# Designing an antibody against PRTRC system protein C

The target is PRTRC system protein C from an unclassified Thioalkalivibrio.

Target sequence: MTATTETMTRIFRLGATDFPDPDPQMQPDDVVELLQRNNPAMPPCQLGERSVEGNRLVFTLDKEPAKTKG

Starting Fv (heavy H: and light L: chains, each numbered sequentially; target residues go unprefixed): VH: EVQLVESGGDLVKPGGSLKLSCAASGFTGNNPLMSWVRQTPDKRLEWVATINSKVNIKYYPDTVKGRFTISRDNAKNTLYLQMSSLKSEDTAMYYCTRNNTSPDGTITGMDYWGQGTSVTVSS VL: NIMMTQSPSSLAVSAGEKVTMNCKSSQSLFQRAEEINYLAWYQQKPGQSPKLLIYWASTRASGVPDRFTGSGSGTDFTLTISSVQTEDLAVYYCHQYLSSKLQTFGGGTKLEIK

A model of the two together, with the target as the first chain:
């Protein structure tokens, strides 16, 4: 059996929810923007840390803080 | 070996239209992200359009949005740029480019460029 | 929009000398999740198309000689040629691609050999 050397799969994670990568040729910031447009209930988010889980590359989405009052 | 060959550049009058082609060969694996970049007579480089392999994502700067359309035919390994409402500011050498990706999907720079095709917009 | 400013606009050096040129962006090009600066350098020799030298600020593209070194992070980037060869006569461009939706090139640095 020949082992395959597949590229890693990107996953975008908000809390307990994993979003599949819409297209591997999209820059991560462009993915976040698309995900927010396609999921109106999603809070404003930005990319946080990236981590590896097996053959998956997990991009954490951090909720942007509520607007701050001076 | 990857080769990109542009064609279709011409002299056109302002307001005219032109369709550029880029014949690609030597790609291995999946179809790459591809772009058009132009070089104006003062030697400045300007990004013009980007298209993904699935042909469902197309990006343009505001300077050409609404006037230019990028497209591709993956079966023919050909990239296109349809230009309309041409202006003198569109005069440039037009290059076809591709981006590569690393094994983890991270986009690298534009690793192959064609020889360019010349577009002149003049009365 | 991310503005890219290159300096100097031109310079001339003797073969064998070290050359340093700079590229500054109006916004950070560092993507924290990937730990990558989305900054590339291109070489354009007279009469030729641009050729990729460096991507991710400091990674040499395949076939690029070791004398070419990219460095820097965030908004300040440097291309260094450790011992200039006569064939290095070219214009050098930096390019930011933090987002594919909005890509910009610097104005270029012209390198001449005395």
């Amino acid at each position: 059996m020949t082992a395959t050397t597949e590229t890693m799969t990107r996953i975008f994670r908000l809390g307990a929810t994993d979003f599949p990568d819409p297209d591997p040729q999209m820059q991560p910031d462009d993915v976040v923007e698309l995900l927010q447009r396609n999921n109106p209930a999603m809070p404003p988010c930005q990319l946080g840390e990236r981590s590896v889980e097996g053959n998956r590359l997990v991009f954490t989405l951090d909720k942007e803080p509520a607007k701050t009052k001076g | 070996e990857v080769q990109l060959v542009e064609s279709g550049g011409d002299l056109v009058k302002p307001g005219g239209s032109l369709k550029l082609s880029c014949a690609a060969s030597g790609f291995t694996g999946n179809n790459p992200l591809m772009s058009w970049v132009r070089q104006t007579p003062d030697k400045r480089l300007e990004w013009v359009a980007t298209i993904n392999s699935k042909v469902n994502i197309k990006y343009y700067p505001d300077t050409v949005k609404g006037r230019f359309t990028i497209s591709r035919d993956n079966a023919k390994n050909t990239l296109y740029l349809q230009m309309s409402s041409l202006k003198s500011e569109d005069t440039a050498m037009y290059y076809c480019t591709r981006n590569n990706t690393s094994p983890d999907g991270t986009i690298t720079g534009m690793d192959y460029w064609g020889q360019g095709t010349s577009v002149t917009v003049s009365s | 929009n991310i503005m890219m400013t290159q300096s100097p606009s031109s310079l001339a050096v003797s073969a064998g000398e070290k050359v340093t040129m700079n590229c500054k962006s109006s916004q950070s090009l560092f993507q924290r999740a990937e730990e990558i600066n989305y900054l590339a350098w291109y070489q354009q020799k007279p009469g030729q198309s641009p050729k990729l030298l460096i991507y991710w600020a400091s990674t040499r593209a395949s076939g690029v000689p070791d004398r070419f070194t990219g460095s820097g992070s965030g908004t300040d980037f440097t291309l260094t040629i450790s011992s200039v060869q006569t064939e290095d006569l070219a214009v050098y461009y930096c390019h930011q691609y933090l987002s594919s939706k909005l890509q910009t090139f610097g104005g270029g640095t012209k390198l001449e050999i005395k």

All structures and changes in binding described here are computed predictions, not measurements.

## The loops facing Gln25 to Asp30

Problem: What does H:P32E/H:S53I/L:R32G do to the starting design?

Solution: Predicted affinity falls sharply. No reliable pose emerges, so the cause is uncertain, but isoleucine cannot reproduce the side-chain hydrogen bond from H:Ser53 to Gln25. The baseline stays.

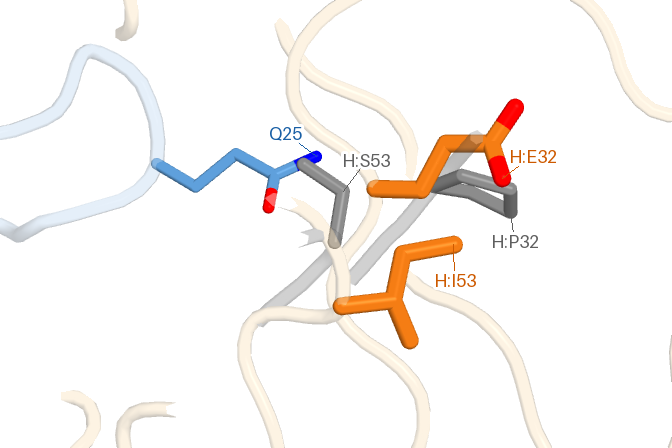
H:S53I and H:P32E near Gln25, overlaid on the earlier pose, with old side chains gray, new ones orange and target residues blue. These views use one predicted model apiece and draw its polar contacts as dashes; a bond that most other predictions lack is treated as absent in the text.

Problem: How does H:I107T/L:S99N, in CDR-H3 and CDR-L3, fare?

Solution: Predicted binding is much weaker. Originally H:Ile107 rests against Gln27 and L:Ser99 hydrogen-bonds to Asp30. The variant cannot be placed confidently, and both mutations are dropped.

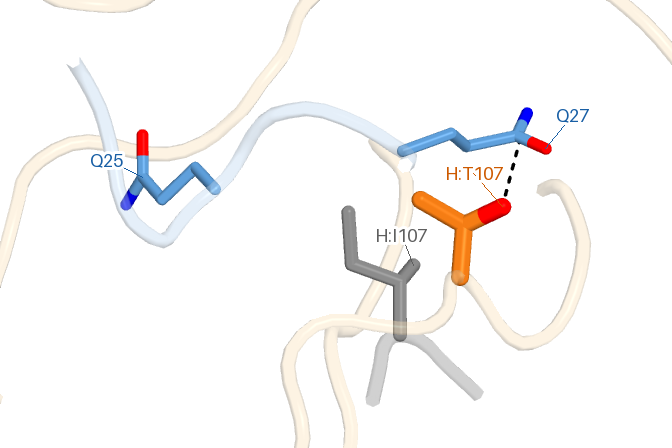
H:I107T beside Gln25 and Gln27.

Problem: What follows from L:Y97R/L:S100A in CDR-L3?

Solution: Predicted affinity decreases, so the baseline stands. Both positions keep their backbone hydrogen bonds, and L:Arg97 adds a bond to Gln27. L:Lys101 loses its packing against Asp30, but the contacts offer no clear explanation.

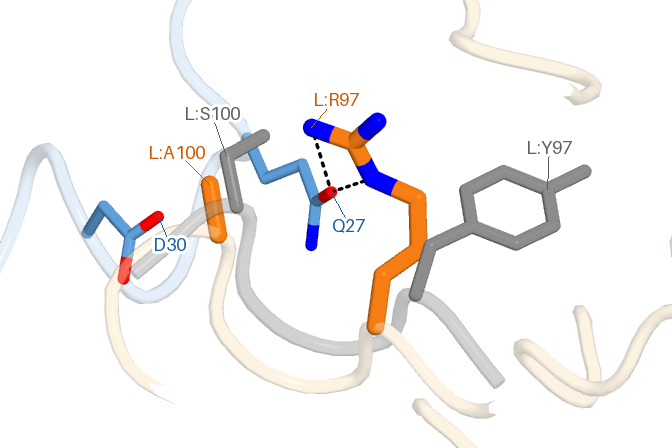
L:S100A and L:Y97R with Gln27 and Asp30.

Problem: What is the effect of H:N52T/H:P103W/L:S100N?

Solution: Predicted binding is stronger, making this the baseline. H:Thr52 retains the hydrogen bond to Asp23 and adds packing there and on Gln25. H:Trp103 lies against Met8, bonding backbone to backbone, where proline made no lasting contact. L:Asn100 keeps serine's backbone bond to Asp30, while its amide reaches the backbone of Gln25 and Gln27. Any of these gains may matter.

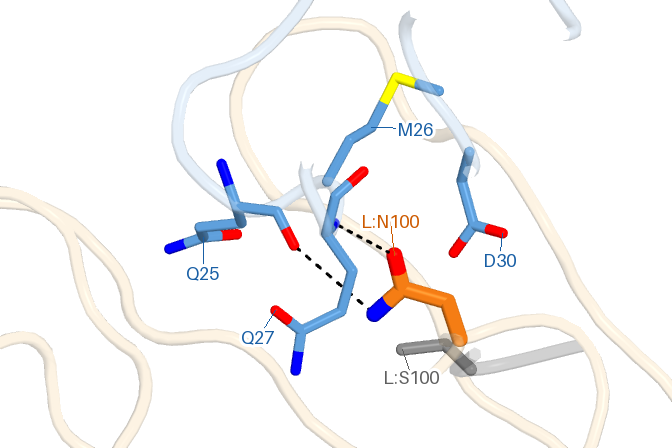
L:S100N with Gln25, Met26, Gln27 and Asp30.

## Around Gln27

Problem: How does the new baseline respond to H:I107V/L:Y38W?

Solution: Predicted affinity drops steeply, and the pair is discarded. L:Trp38 still contacts Gln27 but lacks tyrosine's hydroxyl and loses the hydrogen bond to it. H:Val107 settles against Gln25, while L:Asn100 loses its bond to that residue's backbone.

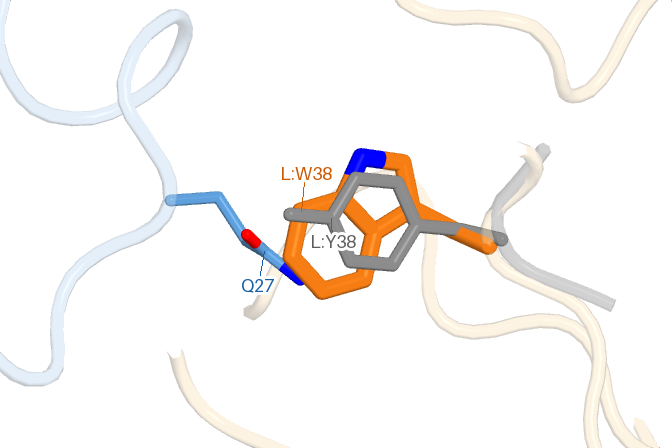
L:Y38W next to Gln27.

Problem: What if the pairing is H:T28N/H:I107V?

Solution: Predicted binding is weaker, so the baseline holds. H:Asn28 makes no stable contact, and valine, like isoleucine, only grazes the target. Despite a new L:Arg32 salt bridge to Asp62, L:Asn100 again loses Gln25, which may implicate the shared valine. The previous step's larger fall suggests an extra cost from L:Trp38.

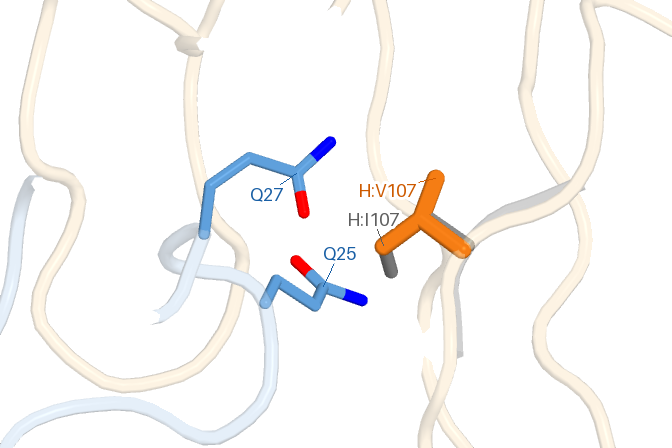
H:I107V near Gln25 and Gln27.

## CDR-H3 and its neighbours

Problem: What does H:G105A/L:S99H change?

Solution: Predicted affinity increases, and both mutations are kept. The methyl of H:Ala105 meets Arg10, which glycine only brushed. L:His99 trades serine's hydrogen bond to Asp30 for packing on Asp29, and L:Asn100 gains contact with Asp30. A closer fit at either site could be responsible.

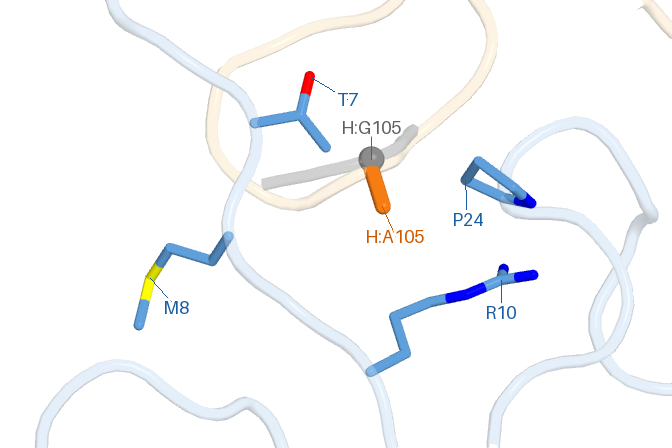
H:G105A among Thr7, Met8, Arg10 and Pro24.

Problem: What comes of H:K54F/H:D104G?

Solution: Predicted binding weakens greatly, leaving the baseline unchanged. H:Phe54 preserves lysine's contacts and adds Gln25, but removes a positive charge near Asp23. H:Gly104 gives up the salt bridge to Arg50, a plausible cost, and L:Arg32 loses its bond to the Leu47 backbone.

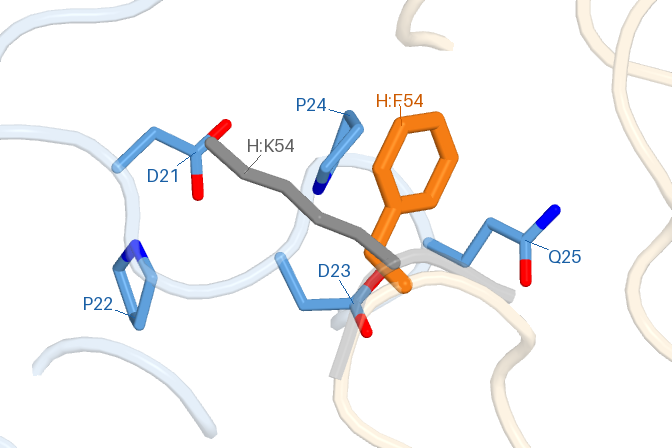
H:K54F alongside the stretch from Asp21 to Gln25.

Problem: How does H:S53G/H:T101M compare?

Solution: Predicted binding strengthens, giving a new baseline. H:Gly53 sheds serine's side-chain bond to Gln25 but keeps the backbone one, so the hydroxyl appears dispensable. H:Met101 reaches Pro24, where threonine had no steady contact; its long nonpolar chain plausibly suits the proline ring.

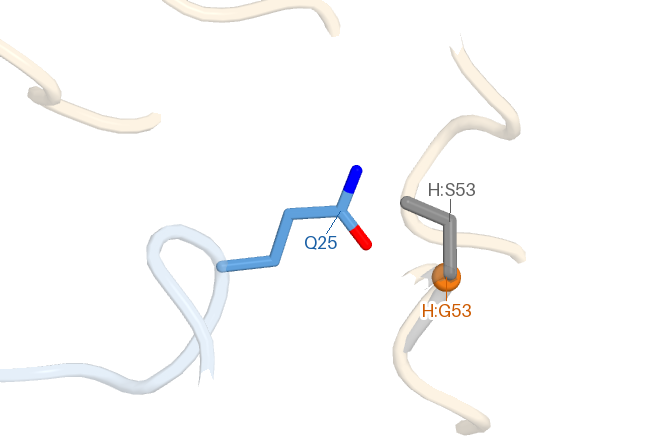
H:S53G beside Gln25.

Problem: What happens with H:M101T/H:I107L, both in CDR-H3?

Solution: Predicted affinity declines, and neither is kept. Restoring threonine removes the Pro24 contact, while H:Leu107 packs against Gln27 instead of Gln25. This fits a useful role for methionine, though leucine may share the blame.

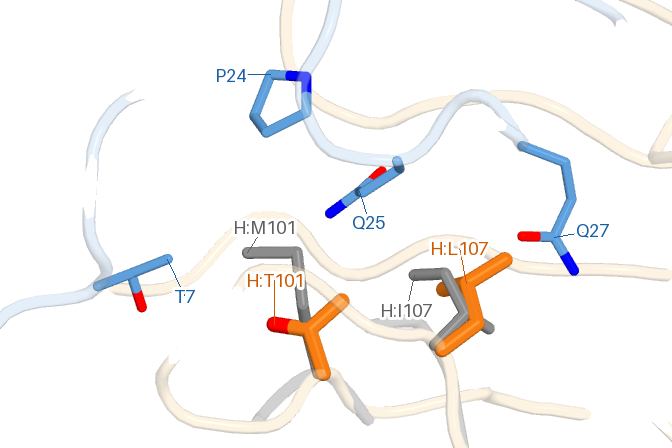
H:I107L and H:M101T with Thr7, Pro24, Gln25 and Gln27.

Problem: What do two tyrosines, H:M101Y/L:H99Y, do?

Solution: Predicted binding is far weaker, so the baseline remains. L:Tyr99 touches Asp29 as histidine did, but H:Tyr101 contacts Gln25 instead of Pro24. A rigid ring may not reach where flexible methionine does.

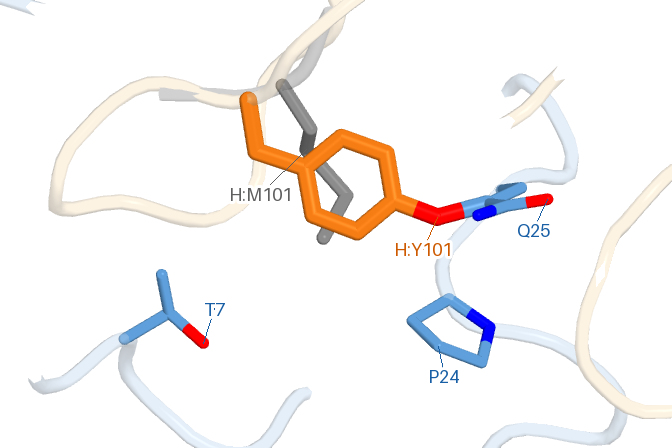
H:M101Y near Thr7, Pro24 and Gln25.

## Backbone contacts and the surrounding rim

Problem: What is the result of H:L33I/H:G53P, in CDR-H1 and CDR-H2?

Solution: Predicted affinity decreases sharply, and the pair is dropped. Both new residues pack against Gln25, yet both positions lose their backbone hydrogen bonds to it, as L:Asn100 loses its own bond there. Proline has no backbone NH to donate, and packing apparently cannot replace this network.

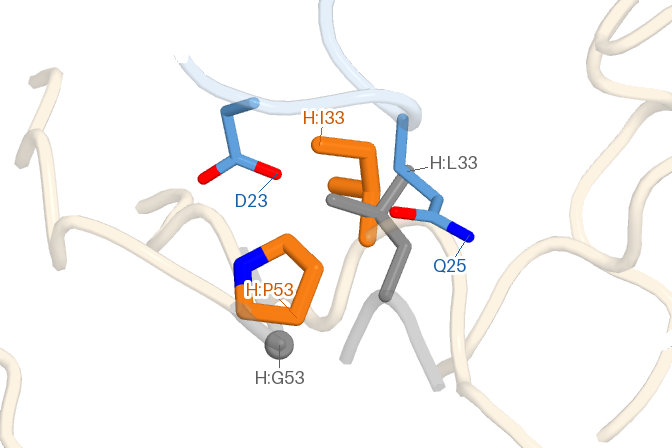
H:G53P and H:L33I with Asp23 and Gln25.

Problem: How does H:K54Y/L:N100T perform?

Solution: Predicted binding is much weaker, and the baseline stays. H:Tyr54 keeps Pro24 but loses Asp23. L:Thr100 still bonds to Gln27 and Asp30 but, perhaps being too short, misses Gln25 and Met26. The H:Leu33 bond to Gln25 and H:Met101 packing on Pro24 also disappear.

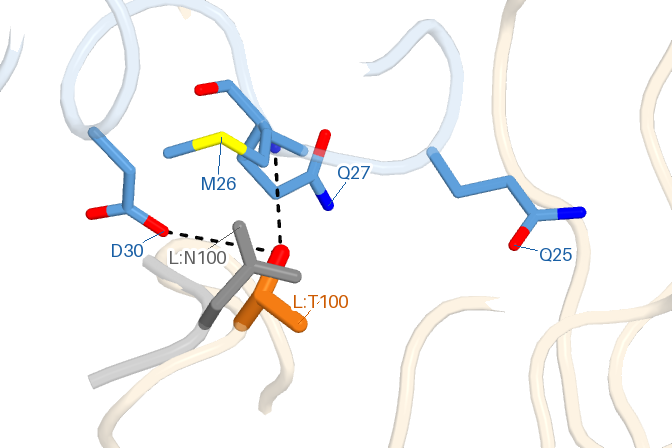
L:N100T with Gln25, Met26, Gln27 and Asp30.

Problem: What does H:Y59F/L:Y38S do?

Solution: Predicted affinity falls a long way, so both are set aside. H:Phe59, like tyrosine, only skims Met26. L:Ser38 loses both the hydrogen bond and the packing with Gln27, making it the likelier cause: serine offers a hydroxyl without tyrosine's reach.

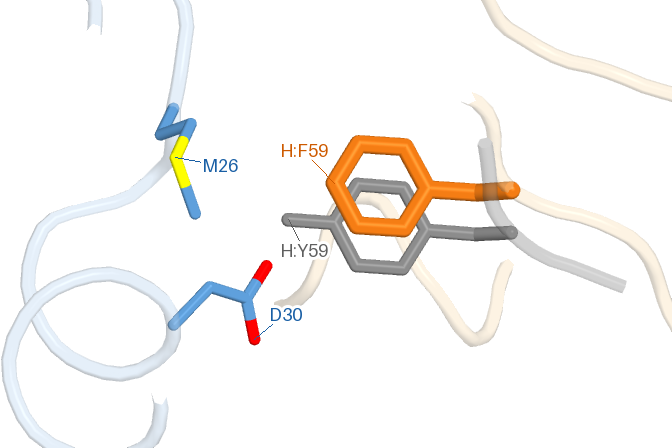
H:Y59F near Met26 and Asp30.

Problem: What is the outcome of H:A105W/L:H99D?

Solution: Predicted binding weakens markedly, and the baseline holds. H:Trp105 extends alanine's Arg10 contact to Thr7, Met8 and Pro24, but H:Met101 loses Pro24, possibly through crowding. L:Asp99 exchanges Asp29 packing for a backbone bond to Gln27 and sits near Asp30, which probably repels it.

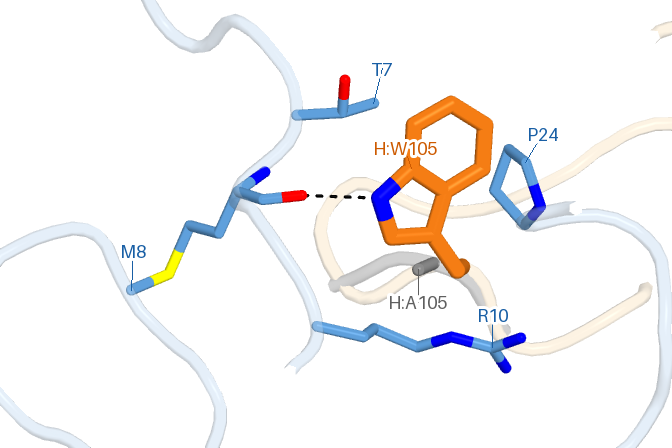
H:A105W among Thr7, Met8, Arg10 and Pro24.

Problem: How does H:Y59D/L:R32L fare?

Solution: Predicted affinity is far lower, and neither is kept. Without a dependable pose, the reasons are tentative: leucine's side chain cannot hydrogen-bond to the Leu47 backbone as L:Arg32 can, and H:Asp59 may put negative charge near Asp30.

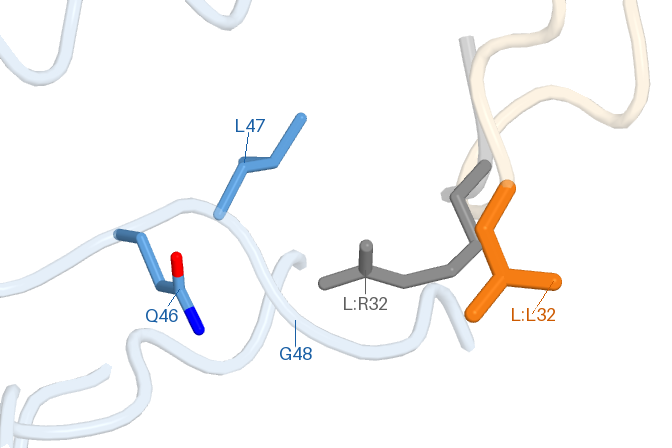
L:R32L beside Gln46, Leu47 and Gly48.

## What the target favors

The best design carries H:N52T/H:S53G/H:T101M/H:P103W/H:G105A/L:S99H/L:S100N. Its predicted binding is much stronger than the starting design's, with moderate confidence in the modelled interface.

Final sequence: VH: EVQLVESGGDLVKPGGSLKLSCAASGFTGNNPLMSWVRQTPDKRLEWVATITGKVNIKYYPDTVKGRFTISRDNAKNTLYLQMSSLKSEDTAMYYCTRNNMSWDATITGMDYWGQGTSVTVSS VL: NIMMTQSPSSLAVSAGEKVTMNCKSSQSLFQRAEEINYLAWYQQKPGQSPKLLIYWASTRASGVPDRFTGSGSGTDFTLTISSVQTEDLAVYYCHQYLHNKLQTFGGGTKLEIK

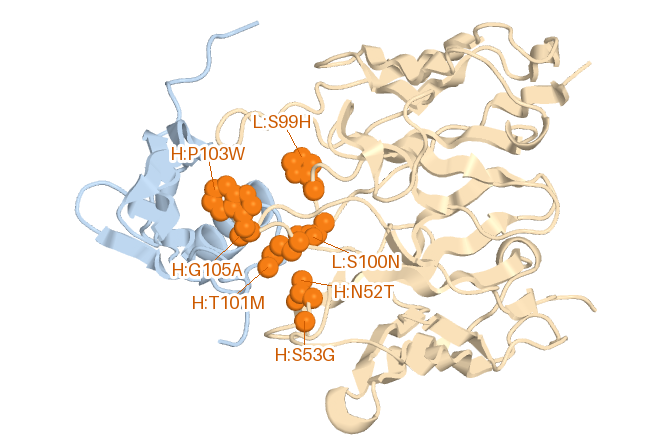
The final complex, with the target pale blue, the binder pale orange and side chains that differ from the start as orange spheres.

The predictions favor a hydrogen-bond network along the target's Asp23 to Asp30 stretch. H:Asn31, H:Leu33 and H:Gly53 hold Gln25 through their backbones, H:Thr52 bonds to Asp23, L:Asn100 offers an amide to the target's backbone, and L:Tyr38 reaches Gln27 with ring and hydroxyl. Around this core, they favor flexible nonpolar H:Met101 on Pro24, bulky H:Trp103 on Met8, small H:Ala105 on Arg10 and L:His99 on Asp29. H:Asp104 and L:Lys101 supply opposite charges to Arg50 and Glu33.

Since mutations came in groups, individual roles remain inferences. With that caveat, the predictions disfavor acids near Asp30, proline or isoleucine at H:53, aromatics at H:54, H:101 or H:105, and replacing H:Asp104, H:Ile107, L:Arg32 or L:Tyr38.